# Editing a helical minibinder against an Actinomycetes helix-hairpin-helix domain-containing protein

Target sequence, possibly a single domain of the protein: MTSLAQLRRTALSLPGTAERSTGPGTKSFTVRDKRFAALGKDGHVQLHLPAADADEVLAAHPTAERLTRGTTPIGVRLPIGDINGQQLNHWVRRAWLAHAPKRLAAQAQAADTAAAGEVGDLPRAIGGPATRALANVGITTLAQVAELSEAELLAMHGVGPKAVRLLGEALVATGHRPKG

Starting binder, 72 residues: SAEEVVAVRDRIMFAHEDTASAFDEIEDALAEAGSERSRRRLRIVERIYARVSRIHHRILDRLGREAERLAQ

A model of the two together, with the target as the first chain:
């Protein structure tokens, strides 16, 4: 069931995202202080989307309504139970991309390219999520990984103990010195 | 009134987001600036927006607490 927990996981996996309480019963997610997603106490998720993306959501979800600032459309709102987790992940990422600074958005795009194995030298065995998490903070090479401790790597959302172990093995195998 | 607190907070919240957008645009322009003169001018503007942003944060925090208090 799609819920605040799912929304929270999806939003906080995106670079630069912070959670804020922005009113009674309302949790909002911001990138560089701009809201891109929220969940109100009425159980409606709010997604701050460009008009074309908002039109797609409205066409696909009969319960969705346009979200406005005065007369200016700023996105959509719909009951969170009417959108599945995969759809939520997609639209939350689209909302984030529309509000993130260009450099941060470019890092996210580079993370997707790195996860596909087109850039960098990270071992594929760490998986797409770990590769993406590292690239989101500008790390796409083992030389860059060597500058971080195991604790710093483990602190990254999406980088688990298996990924840290594999990175350590790769550092040794390629002649880099793990920081620890 | 409660209605007035909510209206002011909403207006400031949007103004803050506009300020954040301008700040991000200034940072992008700094990354692409071709001269030291341009970078110097952009950094001055950046510092002004950073100060405005901190003021917005304090105001929004206070209005948020007041709105929560009045809702009880």
């Amino acid at each position: 069931m799609t819920s605040l927990a799912q929304l929270r996981r999806t939003a906080l996996s995106l670079p630069g995202t912070a959670e804020r309480s922005t009113g009674p019963g309302t949790k909002s997610f911001t990138v560089r202080d701009k809201r891109f997603a929220a969940l109100g106490k009425d159980g409606h998720v709010q997604l701050h989307l460009p008009a074309a993306d908002a039109d797609e959501v409205l066409a696909a979800h009969p319960t969705a309504e346009r979200l406005t600032r005065g007369t200016t459309p700023i996105g959509v709102r719909l009951p969170i139970g009417d959108i599945n987790g995969q759809q939520l992940n997609h639209w939350v990422r689209r909302a984030w991309l529309a509000h993130a600074p260009k450099r941060l958005a470019a890092q996210a795009q580079a993370a997707d390219t790195a996860a596909a194995g087109e850039v960098g030298d990270l071992p594929r065995a760490i998986g797409g999520p770990a590769t993406r998490a590292l690239a989101n903070v500008g790390i796409t090479t083992l030389a860059q990984v060597a500058e971080l401790s195991e604790a710093e790597l483990l602190a990254m959302h999406g980088v688990g103990p298996k990924a840290v172990r594999l990175l350590g093995e790769a550092l040794v195998a390629t002649g880099h010195r793990p920081k620890g | 009134s409660a209605e007035e607190v909510v209206a002011v907070r909403d207006r400031i919240m949007f103004a803050h987001e506009d300020t954040a957008s301008a700040f991000d645009e200034i940072e992008d322009a700094l990354a692409e600036a071709g001269s030291e003169r341009s970078r110097r001018r952009l950094r001055i503007v950046e510092r002004i927006y950073a100060r405005v942003s901190r003021i917005h944060h304090r105001i929004l925090d206070r209005l948020g607490r007041e709105a929560e208090r009045l809702a009880q």

The site was largely basic. From binder helix 1, E17, D18 and D24 paired with target R35, R69 and the R32/K34 patch, respectively, while F14 lay against target R69 and I74. From helix 2, H57 hydrogen-bonded to the target's acidic D33. All structures and binding effects described here were computed, not measured in a laboratory.

## The R35 strand and the P24 loop

The first candidate carried E17D, and predicted affinity fell sharply. Binder E17 had rested against target K34 and R35, making a salt bridge to R35 and a hydrogen bond to its backbone. With aspartate, the binder could not be placed reliably. Since the charge was unchanged, the shorter reach was the likely problem.

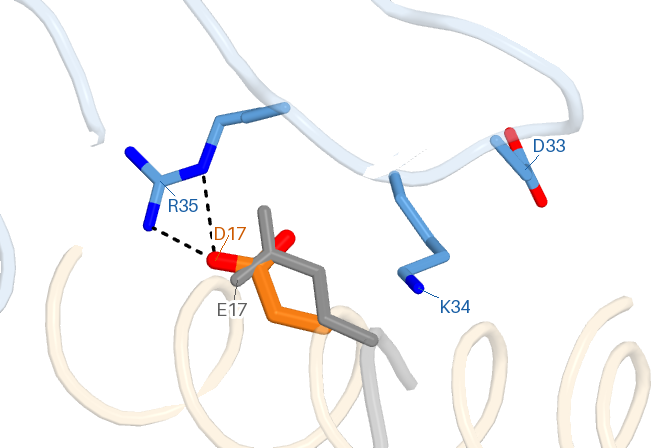
E17D beside target D33, K34 and R35, with the old side chain gray, the new one orange and target residues blue. These views use one predicted model apiece and draw its polar contacts as dashes; the description keeps to bonds found in a majority of the models.

With V6E, predicted affinity rose. Binder V6, early in helix 1, had no lasting partner, whereas the glutamate lay against target P24, and binder M13 gained contact with target T22. The longer side chain may have extended the interface toward this loop. The edit was kept.

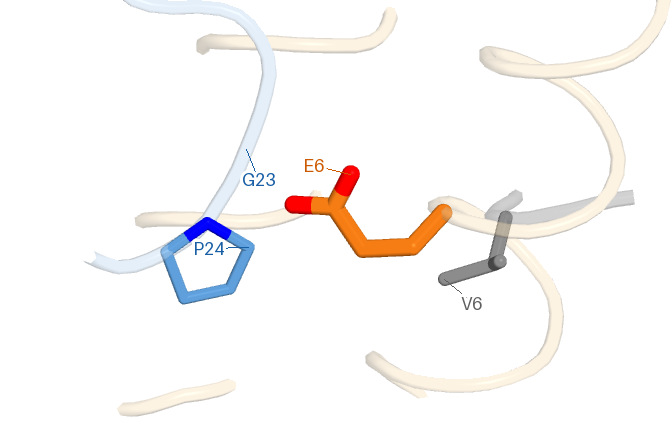
V6E beside target G23 and P24.

E17T/F23D/H57R was expected to hurt badly relative to the best design so far. It replaced the glutamate holding target R35, a phenylalanine lying on target R32 and the histidine bonded to target D33, and no dependable binding mode remained. Threonine lacks glutamate's reach and charge, but any of these edits could have contributed.

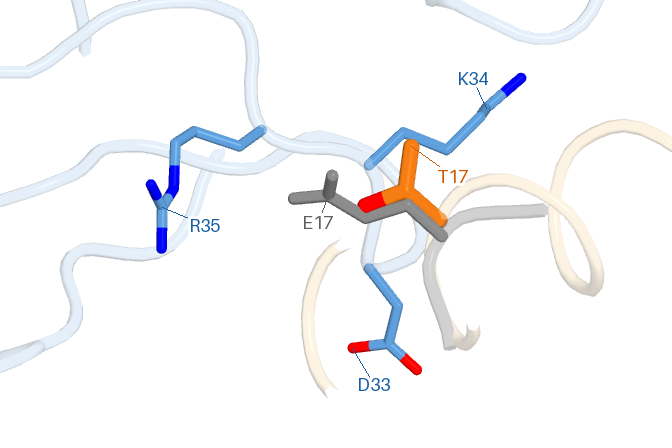
E17T beside target D33, K34 and R35.

## Along R32 to R35

Predicted affinity rose for D10E/A20S/H57N. Binder E10 preserved the aspartate's salt bridge to target R35, and N57 preserved the hydrogen bond to target D33. Binder S20 still lay on target K34 and added a hydrogen bond to the R32 backbone. These substitutions apparently suited their polar surroundings, though none could be credited individually. All were carried forward.

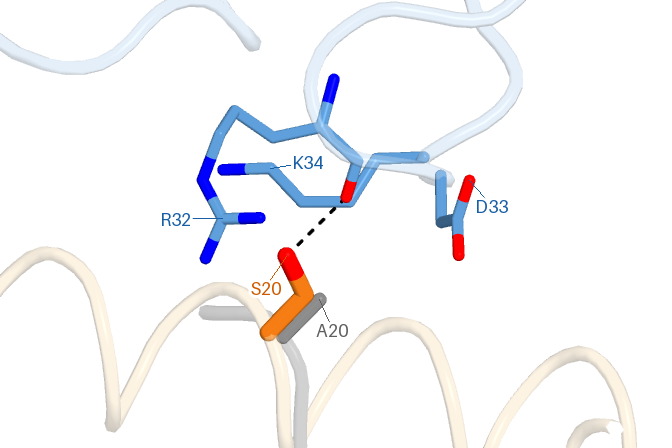
A20S beside target R32, D33 and K34.

Next came F23A/D24K, and predicted affinity fell steeply. Binder D24 had bridged to target R32 and K34 and touched P101, while binder F23 lay against R32. The edited binder found no convincing placement. Lysine in that basic patch was plausibly repelled, although losing the aromatic ring may also have mattered.

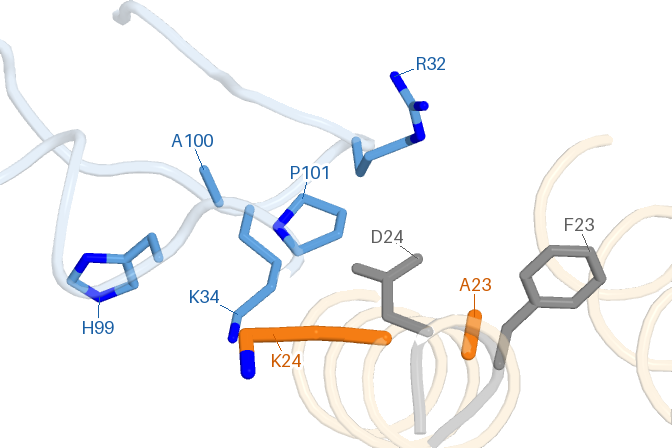
F23A/D24K beside target R32, K34, H99, A100 and P101.

E17D, now made on the best design so far, was again expected to hurt severely. The glutamate's hold on the side chain and backbone of target R35 gave way to an uncertain placement. The intervening edits had evidently not made the shorter acid acceptable.

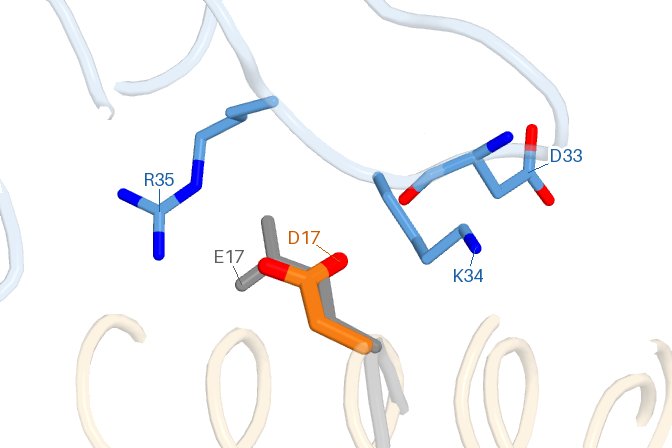
E17D laid onto the earlier design's pose, beside target D33, K34 and R35.

When F23D was tried alone, predicted affinity fell. The ring's contact with target R32 became a salt bridge, and binder E27 also paired with R32. However, binder D24 stopped packing against that arginine, and hydrogen bonds were lost from binder R9 to the target S21 backbone and from binder N57 to target D33. Extra charge pairing seemingly could not repay those losses.

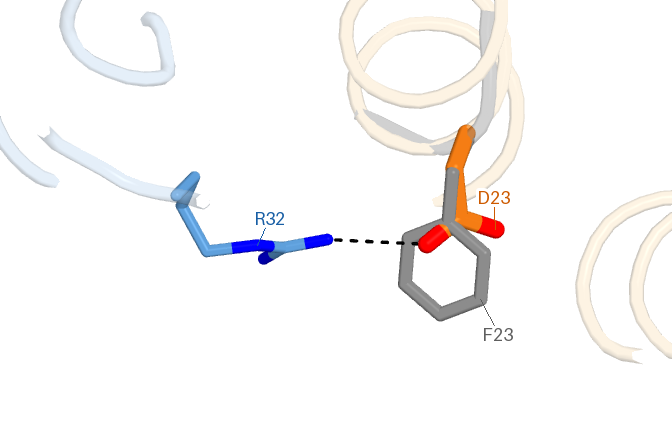
F23D beside target R32.

## The R20 to G23 strand

R9Y/G64A was expected to help. On helix 1, tyrosine kept the arginine's contact with target T22 but not its hydrogen bond to the S21 backbone. On helix 2, alanine reached T22 where glycine had made no consistent contact. Farther away, binder E27 and E46 paired with target R32 and R103, respectively, and binder D28 bonded to the target K102 backbone.

In exchange, binder M13 and E17 lost their packing on target T22 and R35, and binder H16 its hydrogen bond to target D33. Removing a positive charge or steadying the helix with alanine could each explain the gain. Both edits were kept.

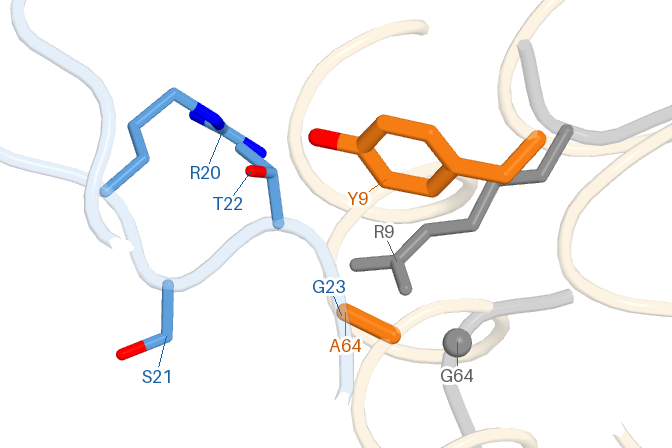
R9Y/G64A beside target R20, S21, T22 and G23.

A64S left predicted affinity about level. Serine traded alanine's contact with target T22 for hydrogen bonds to the backbone of S21 and G23, which perhaps only offset the cost of taking its hydroxyl out of water. Alanine stayed.

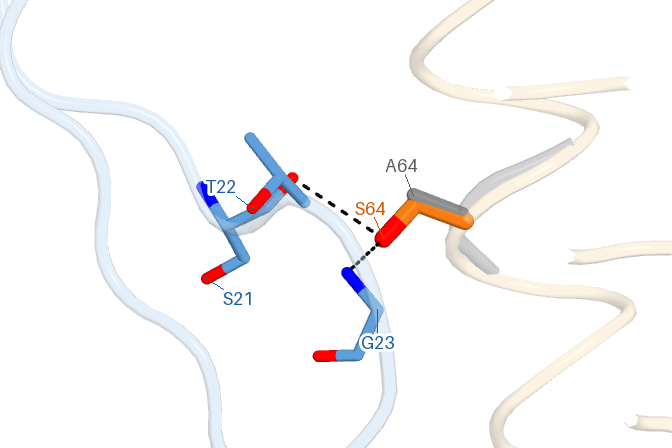
A64S beside target S21, T22 and G23.

S20A/D61S was expected to make little difference. Binder position 20 lost its bond to the target R32 backbone but still touched K34, and position 61 lost its salt bridge to target R20. Binder N57 no longer lay against R20 and E46 released target R103, while E17 regained packing on target R35. The lost polar contacts appeared dispensable, but the candidate was not adopted.

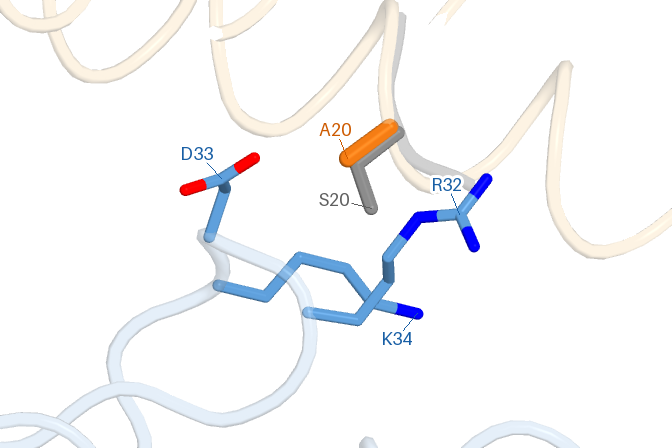
S20A beside target R32, D33 and K34.

## The D33 loop and its basic neighbours

With H16F/A31I/R39A, predicted affinity fell a long way. Binder H16 had rested on target D33, whereas phenylalanine found no stable partner. Binder A31 had only grazed target R103, and I31, R39 and A39 had no lasting target contact. The binder shifted, bringing its R43 near the like-charged target R32 and losing bonds to K102 and R103. A nonpolar ring may suit D33 poorly, but that edit was not isolated.

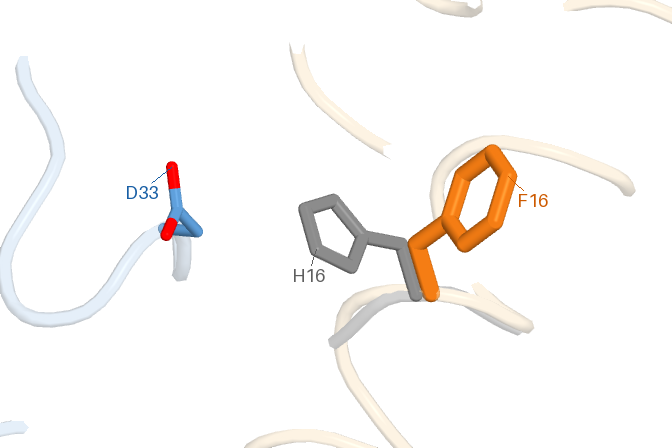
H16F beside target D33.

F14Q/D24W was expected to hurt greatly. Binder Q14 still touched target R69 but lost I74. Binder W24 lay against target R32 and P101 without the aspartate's salt bridges to R32 and K34, and bonds elsewhere to target K102 and R103 disappeared. Lost hydrophobic contact and lost charge pairing were both plausible causes.

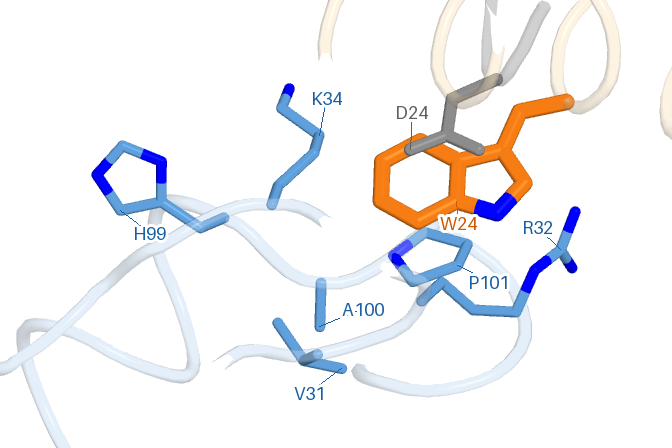
D24W beside target R32, K34, H99 and P101.

For F14P/E46Q/A67V, predicted affinity fell. Binder P14 retained target R69 but not I74, Q46 gave up the salt bridge to target R103, and V67 merely brushed target T22 and G23 instead of P24. Among other rearrangements, binder E17 replaced D18 in pairing with R69. Proline may also have distorted helix 1, though the effects could not be separated.

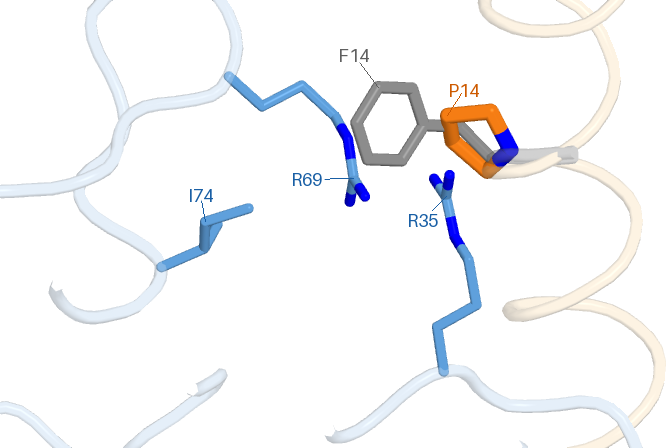
F14P beside target R35, R69 and I74.

Predicted affinity hardly moved with D28A. Binder D28 had lain against target K102, bonded to its backbone and paired with R103; alanine did none of this, and binder E46 also released R103. Meanwhile binder E6 paired with target K41, and E17 and S20 packed against target R35 and R32. Either these gains compensated or the lost contacts were worth little. D28 was retained.

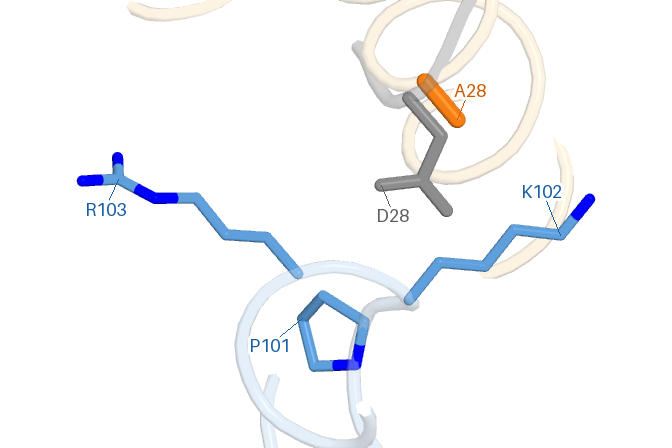
D28A beside target P101, K102 and R103.

S20A alone was expected neither to help nor to hurt. Alanine kept the contact with target K34 and dropped the hydrogen bond to the R32 backbone. That bond seemed unnecessary here, suggesting that the earlier gain owed more to D10E or H57N. Serine remained.

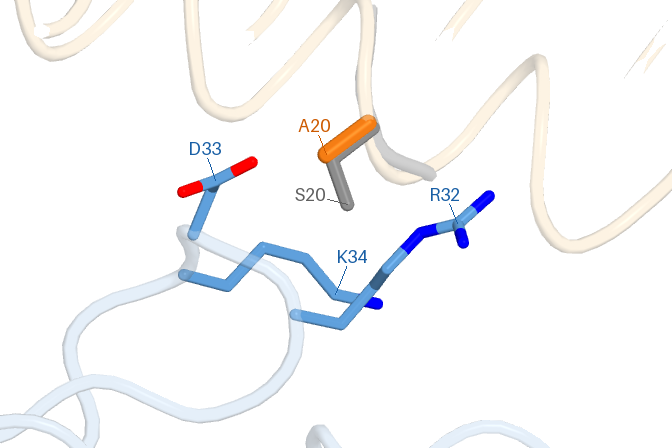
S20A beside target R32, D33 and K34.

## The whole interface

The best design overall carried V6E/R9Y/D10E/A20S/H57N/G64A, with a confidently modelled interface and predicted affinity far above that of the start.

Final sequence: SAEEVEAVYERIMFAHEDTSSAFDEIEDALAEAGSERSRRRLRIVERIYARVSRIHNRILDRLAREAERLAQ

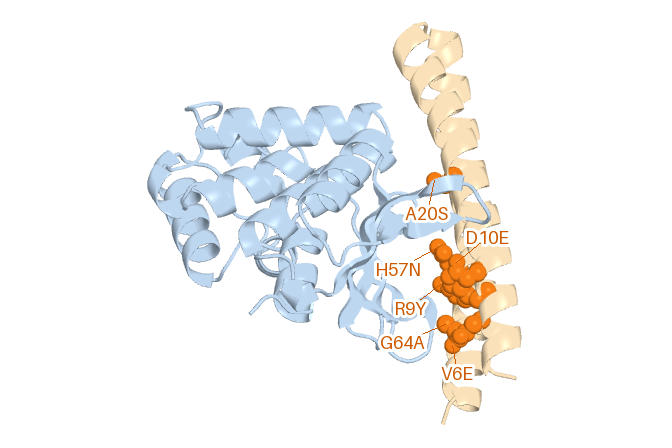
The final complex, with the target pale blue, the binder pale orange and side chains that differ from the start as orange spheres.

The predictions favored an acidic face on binder helix 1 against the target's basic residues. The clearest preference was glutamate at 17, long enough to engage both the side chain and backbone of target R35. Single edits also favored glutamate over valine at 6, beside target P24, and phenylalanine over aspartate at 23. Combined edits pointed, less certainly, to aspartate at 24 for target R32 and K34, a large hydrophobic residue at 14 for target R69 and I74, and histidine at 16 beside target D33.

Binder Y9, E10 and N57 suited target T22, R35 and D33, though none was tested alone. Alanine and serine served about equally at 20 and 64, and the acids at 28 and 61 appeared optional. The predictions argued against shortening E17, and probably against a positive or bulky residue at 24 or proline at 14. An added salt bridge or hydrogen bond did not by itself ensure higher predicted affinity.